Shaping a nanobody against a DUF4180 protein

The starting design was a nanobody set against a largely helical face of a DUF4180 domain-containing protein from Rhizobiaceae, whose sequence here may be a single domain. Every structure and binding outcome described was computed, and none came from an experiment. Residues are numbered sequentially along each chain, without an antibody numbering scheme.

Target: MTNTMEIAGTNVLVLAVDGPPIATEADGNDVISEAFSTEAQLIAIPVERLGPDFLRLETRLAGTVFQKFVNYHLRCAIVGDIAPLLENSKALTDFVRETNKGRSIWFLASLDDLRAKLTRMSA

Starting nanobody: QVKLQQSGGGLVQPGGSLRLSCAASESFSRNTLMGWYRQAPGNQRELVATIRLSGFARYADSVKGRFTISRDNAKNTVYLQMNNLEPGDTAVYYCNLIVFKKGQDAKEYWGQGTQVTVSS

Predicted structure:
């Protein structure tokens, strides 16, 4: 079940764990549309909602979708355990590390981690 | 089809103020983002400010504290109040509207542009 909630002063669209995979650019557009209709400033996407190709860097899907979020001034947190994926890809490990240094897109273990991050940034 | 009509702009001395207006031909909805961009000669177009229907606004660092974006929903109009203008603010200013719709790529609309010149 998809729901909006306030986390550390930010209105967050939290996608449900169960639901159709985010597998195409059009799926990304749907998420963006929902974020604006709900007045969300940030989108929390459970790892379970990612289609099997989303984090395969050769598809450019993640980069394309994340760039749209940035272009439309939305932040995004991918929430959950991605360690198995990182063990099999140095490129993805580097991508996640560099992405996490920014202020817009993060890979985080939990919504509690998101709250902590947003609290530190809300100065 | 949405049309954006800009007004305002002109020549002003450093330290001066101007107010830009951008009127949309249709009513706004929550599925929209409106804003101002600017482009100086020889430069890329850059973000100045955005505002949602709710009033949530964002600003480029270079204009924070000096520029204020606002909206009048009854007139379908967004404003940019520019205070303490500097020569570096000289540019053509463009109003931008982005409309988001489920299942579709976002649609972008641009105003015709208005010149702002800050010169002593």
């Amino acid at each position: 079940m998809t729901n909006t909630m306030e986390i550390a002063g930010t209105n967050v669209l939290v996608l449900a764990v169960d639901g159709p995979p985010i597998a195409t650019e059009a799926d990304g557009n749907d998420v963006i549309s929902e974020a604006f209709s709900t007045e969300a400033q940030l989108i929390a996407i459970p790892v379970e909602r990612l289609g099997p190709d989303f984090l395969r860097l050769e598809t450019r899907l993640a980069g394309t979708v994340f760039q749209k979020f940035v272009n439309y001034h939305l932040r995004c947190a991918i929430v959950g355990d991605i360690a198995p994926l990182l063990e099999n890809s140095k490129a993805l490990t580097d991508f996640v590390r560099e992405t996490n240094k920014g202020r817009s897109i993060w890979f985080l273990a939990s919504l509690d981690d998101l709250r902590a991050k947003l609290t530190r940034m809300s100065a | 089809q949405v049309k954006l009509q800009q007004s305002g702009g002109g020549l002003v001395q450093p330290g001066g103020s101007l107010r830009l207006s951008c009127a949309a031909s249709e009513s706004f909805s929550r599925n929209t983002l409106m804003g101002w961009y600017r482009q100086a000669p020889g430069n890329q177009r850059e973000l100045v400010a955005t505002i949602r229907l709710s009033g949530f606004a964002r600003y480029a660092d270079s204009v924070k504290g000096r520029f204020t974006i606002s909206r009048d929903n009854a007139k379908n109009t967004v404003y940019l109040q520019m205070n303490n203008l500097e020569p570096g603010d000289t540019a053509v200013y463009y109003c931008n509207l982005i409309v988001f719709k489920k299942g579709q790529d976002a649609k972008e609309y641009w105003g015709q542009g208005t010149q702002v010149t800050v010169s002593s």

The binder's Leu33, Ile98 and Phe100 lay against a hydrophobic patch formed by the target's Ile32, Phe36 and Tyr72. Around it, CDR1 reached the target's Ser37 and Glu39, CDR2 spanned the loops bearing Glu39, Gln41 and His73, and CDR3 hydrogen-bonded to Asn29, Asp30 and Ser33. Each mutant was made from the best design so far, the incumbent, and compared with it.

The first mutant had arginine in place of the binder's Lys101, in CDR3, and predicted affinity increased. Lysine had only grazed the target's Ser33, and arginine grazed both Ser33 and Asn29. Its broader charged group may suit this polar surface, though such light contacts explain little. Arg101 was carried forward.

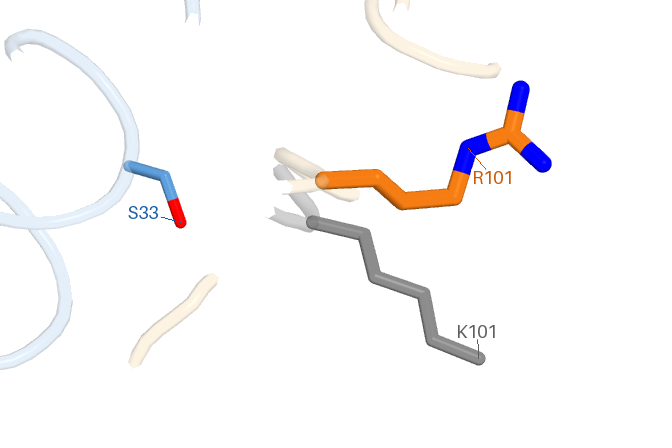
Arginine in place of Lys101 near the target's Ser33, with the old side chain gray, the new one orange and target residues blue. Throughout, dashed lines are the polar contacts of just the one model drawn; the text counts only contacts that most of the models share.

With tryptophan in place of Leu33, in CDR1, predicted affinity was much lower. Leucine had rested against the target's Phe36, whereas the mutant could not be placed on the target with confidence. The double ring was probably too bulky for this position, and leucine stayed.

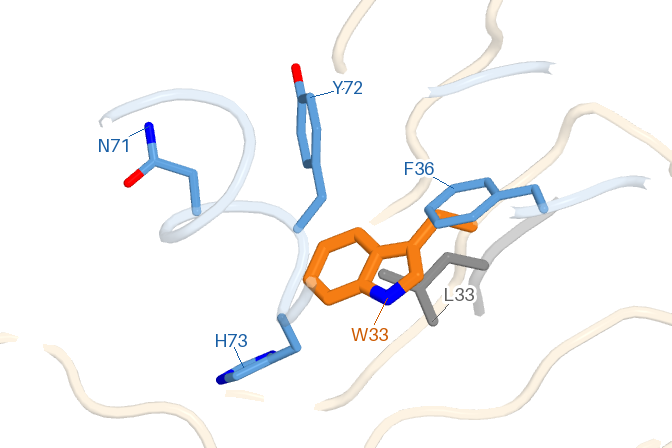
Tryptophan in place of Leu33, with the target's Phe36, Asn71, Tyr72 and His73.

Tyrosine in place of Leu53, in CDR2, gave higher predicted affinity. Both side chains merely brushed the target's Glu39, but the binder's neighboring Arg52 gained a hydrogen bond to the backbone of the target's Ala35. The benefit may therefore have been indirect, through the positioning of the loop. This mutant became the incumbent.

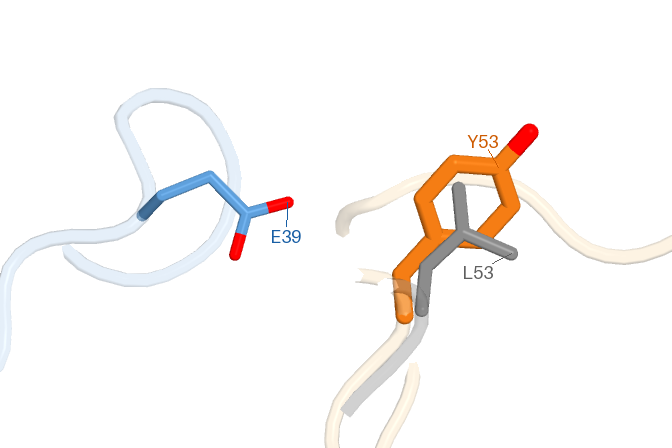
Tyrosine in place of Leu53, beside the target's Glu39.

Leucine in place of Phe100, in CDR3, caused a large decrease in predicted affinity. It met the same target residues, Ile32, Phe36 and Tyr72, but a smaller, branched side chain presumably filled the space less well than a flat ring. Although hydrogen bonds formed elsewhere, the binder's Gln104 lost its backbone bond to the target's Asn29, and Asp105 lost a salt bridge it had by then formed with the target's Lys68. Phe100 was retained.

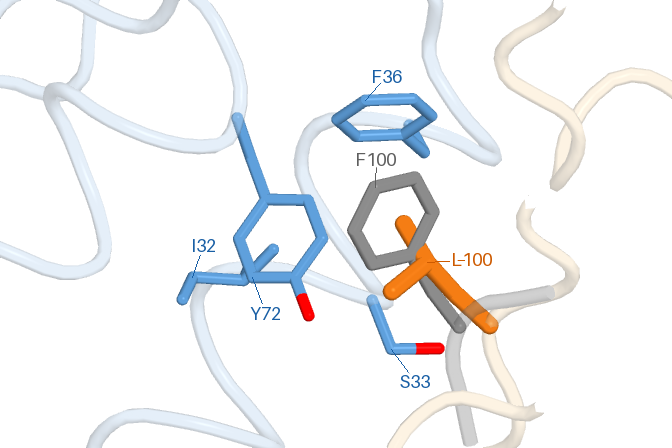
Leucine in place of Phe100, with the target's Ile32, Ser33, Phe36 and Tyr72.

The next mutant combined tyrosine in place of Leu33 with glycine in place of Ser54, and predicted affinity fell sharply. Leucine had contacted the target's Phe36 and serine, in CDR2, had hydrogen-bonded to Glu39, but now no reliable binding arrangement emerged. Crowding by tyrosine would fit the tryptophan result, yet glycine also removed a hydroxyl and may have loosened its loop. The effects could not be separated, and neither substitution was kept.

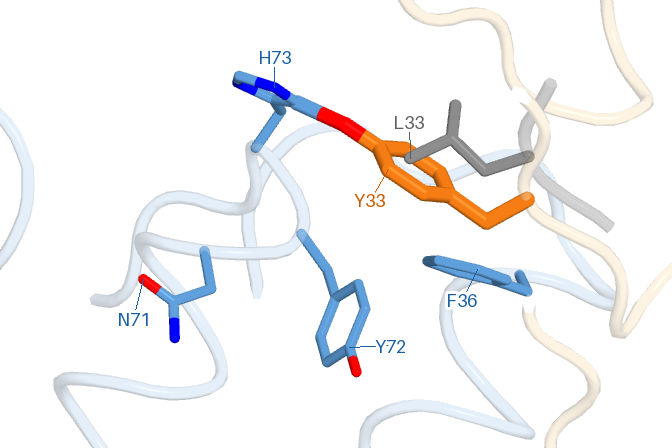
Tyrosine in place of Leu33, with the target's Phe36, Asn71, Tyr72 and His73.

Predicted affinity was lower with phenylalanine in place of Leu33. The ring reached beyond the target's Phe36 to Tyr72 and His73, but CDR2 contacts rearranged. The binder's Thr50 left His73, while Arg52 gave up Ala35 and Glu39 and engaged His73 instead. An aromatic ring here seemed to win its contacts at its neighbors' expense, so the incumbent stood.

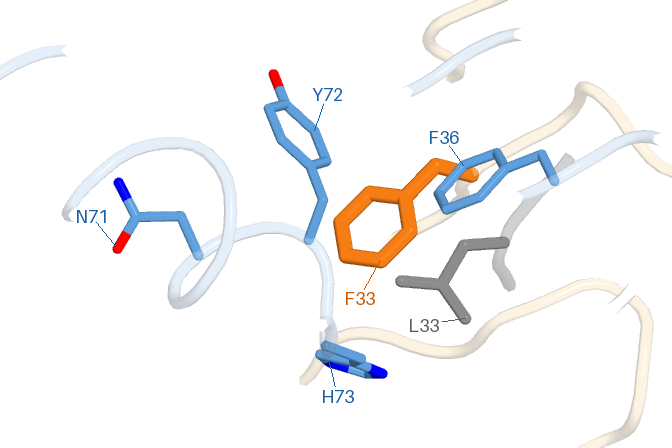
Phenylalanine in place of Leu33, with the target's Phe36, Asn71, Tyr72 and His73.

Lysine in place of Phe56, in CDR2, left predicted affinity about the same. It lay more closely against the target's Gln41 than the ring had in the incumbent. The binder's Ser54 gained a backbone hydrogen bond to Glu39, while its Lys102 lost contact with Asp30. This polar edge apparently accepted quite different side chains, and Phe56 remained.

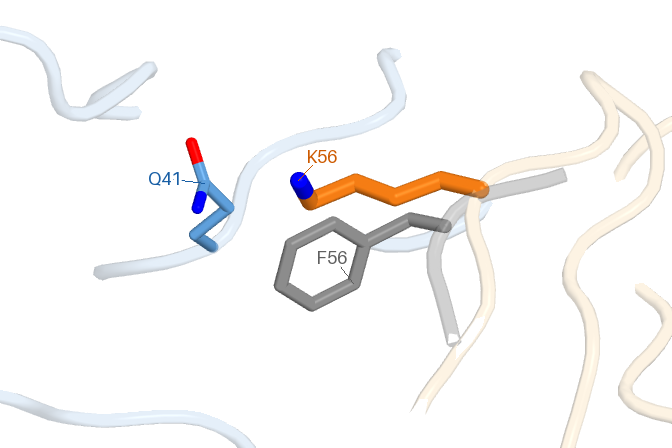
Lysine in place of Phe56, beside the target's Gln41.

Predicted affinity was essentially unchanged by leucine in place of Ile98, in CDR3. Both isomers sat against the target's Tyr72, suggesting that the position of the branch mattered little. The substitution was not adopted.

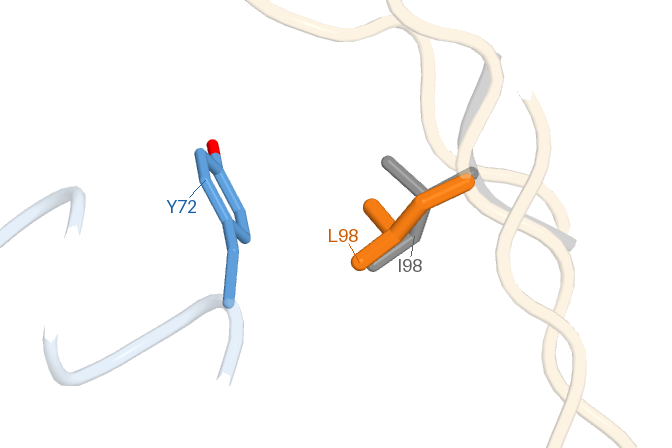
Leucine in place of Ile98, beside the target's Tyr72.

When threonine stood in place of Asp105, in CDR3, predicted affinity decreased. Aspartate had hydrogen-bonded to the target's Asn29 and formed a salt bridge with Lys68, despite lying near the like-charged Glu25. Threonine only skimmed Asn29. The lost attractions probably outweighed any relief from repulsion, and Asp105 was kept.

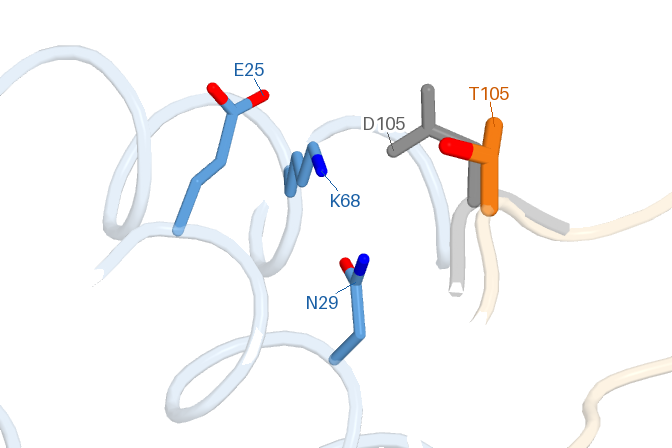
Threonine in place of Asp105, with the target's Glu25, Asn29 and Lys68.

Isoleucine in place of the binder's Thr32, in CDR1, also lowered predicted affinity. Neither residue made more than glancing contact with the target's Phe36, but the adjacent Asn31 lost its hydrogen bond to the backbone of the target's Ser37. A larger, nonpolar side chain may have disturbed the loop, and threonine stayed.

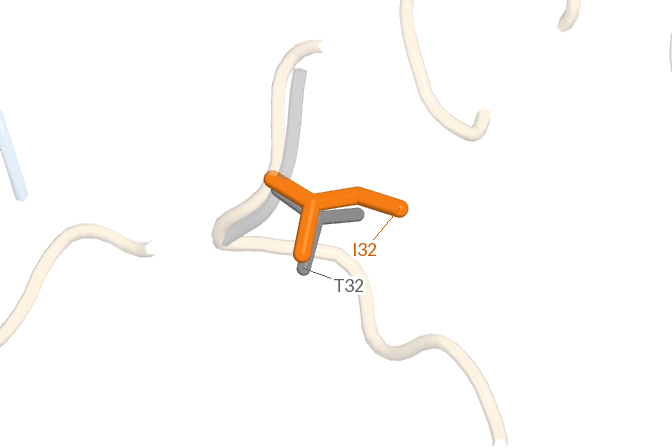
Isoleucine in place of the binder's Thr32, with no target residue near enough to be drawn.

With asparagine in place of Arg58, in CDR2, predicted affinity was higher. Arginine had lain against the target's His73 but close to its positively charged Arg75. The short, neutral amide preserved the His73 contact without that like-charge pairing, which plausibly explains the gain. Asn58 joined the incumbent.

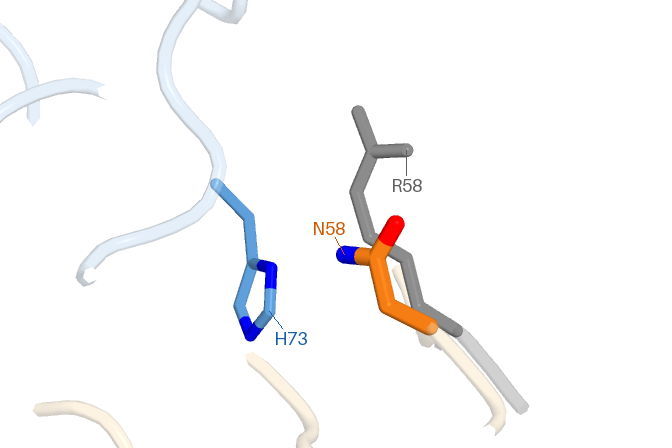
Asparagine in place of Arg58, beside the target's His73.

Asparagine in place of Ser54, together with lysine in place of Gly103, increased predicted affinity. Asn54 rested against the target's Glu39, where serine had made a hydrogen bond. In CDR3, glycine had offered only a backbone hydrogen bond to the target's Asp30. Lysine kept that bond, added one to Asn29, lay against Ala26 and Asp30, and formed salt bridges with Asp27 and Asp30. A positive charge suits such an acidic stretch of helix, but neither substitution was tested alone, so the credit belonged to the pair. Both were carried forward.

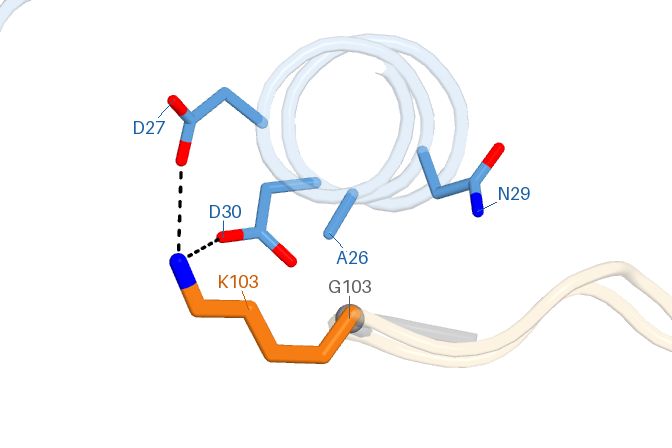
Lysine in place of Gly103, with the target's Ala26, Asp27, Asn29 and Asp30.

Valine in place of Arg52, in CDR2, made predicted affinity far lower. Arginine had stretched along the target's Phe36 and Glu39 and hydrogen-bonded to the backbone at Ala35 and Ala40, where a helix gives way to a loop. Valine, short and unable to donate side-chain hydrogen bonds, kept only Phe36. The binder's Phe56 also lost Gln41, and a new bond from Asn54 to Glu39 evidently did not compensate. The mutant was set aside.

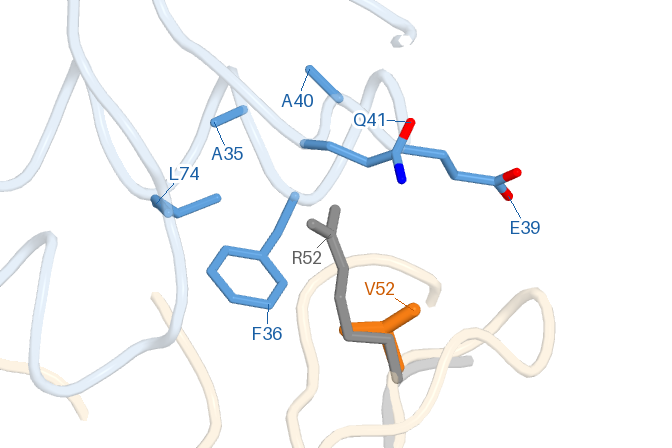
Valine in place of Arg52, with the target's Ala35, Phe36, Glu39, Ala40, Gln41 and Leu74.

Predicted affinity likewise decreased greatly with serine in place of Arg52. Serine held no stable contact with the target, and the binder's Arg30 stopped lying against Glu39, although Asn54 again bonded to that residue. Since small polar and small nonpolar replacements both fared poorly, the position appeared to need arginine's reach and hydrogen-bonding tip. Arg52 stayed.

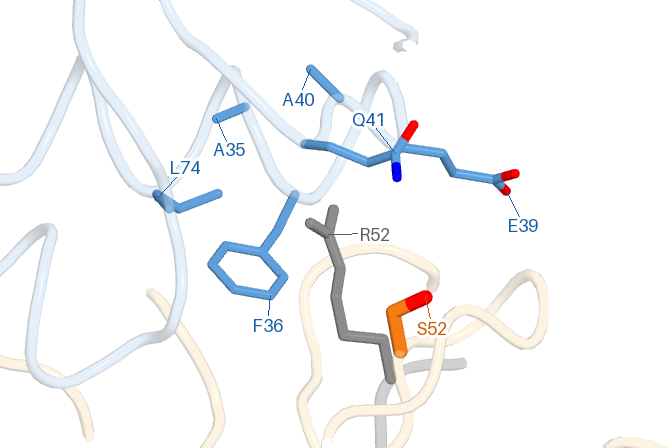
Serine in place of Arg52, with the target's Ala35, Phe36, Glu39, Ala40, Gln41 and Leu74.

Asparagine in place of the binder's Thr32 made no appreciable difference to predicted affinity. Like threonine, it only brushed the target's Phe36, while the binder's Asn31 gained a hydrogen bond to Ser33. Alongside the isoleucine result, this suggested that a small polar residue suited the position. The incumbent was unchanged.

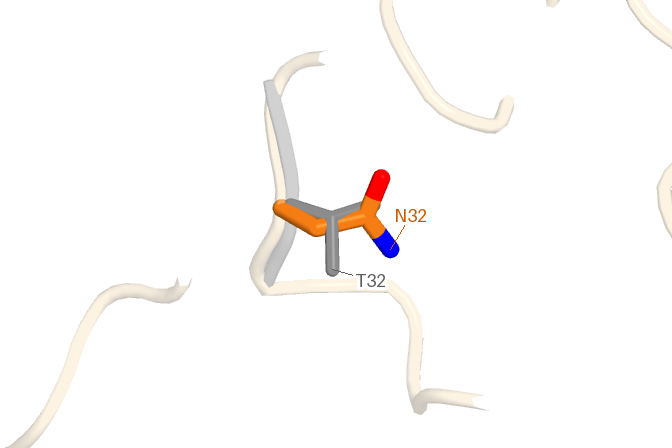
Asparagine in place of the binder's Thr32, with no target residue close enough to be shown.

The best design overall carried Tyr53, Asn54, Asn58, Arg101 and Lys103. Its predicted affinity was much higher than that of the starting design, and its interface was modelled with confidence.

Final nanobody: QVKLQQSGGGLVQPGGSLRLSCAASESFSRNTLMGWYRQAPGNQRELVATIRYNGFANYADSVKGRFTISRDNAKNTVYLQMNNLEPGDTAVYYCNLIVFRKKQDAKEYWGQGTQVTVSS

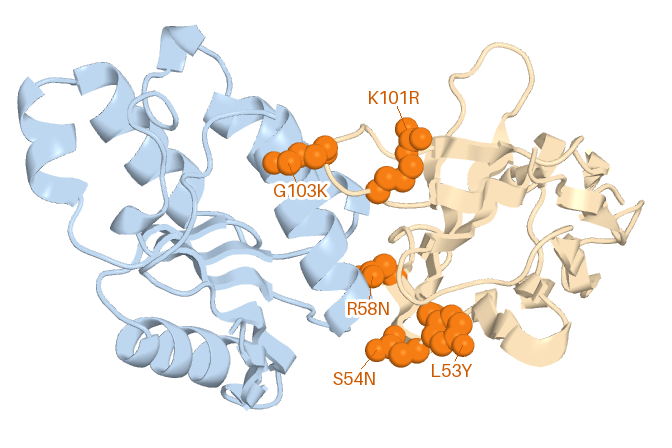
The whole final complex, with the target pale blue, the binder pale orange and side chains that differ from the start as orange spheres.

The predictions favored a closely fitted hydrophobic center over the target's Ile32, Phe36 and Tyr72: phenylalanine at binder position 100, leucine at 33, and isoleucine or leucine at 98. Beside it they favored Arg52, long enough to reach the target backbone at Ala35 and Ala40. At the rim they favored matched charges, with Asp105 facing the target's Lys68, a neutral residue at 58 near its Arg75, and Lys103 facing its Asp27 and Asp30, a choice tested only together with Asn54. Tyr53 and Arg101 were preferred despite little direct contact, and position 56 accepted either phenylalanine or lysine. The changes to avoid, by these predictions, were aromatic bulk at 33, short side chains at 52, trading the ring at 100 for leucine, removing the charge at 105, and placing a larger nonpolar residue at 32.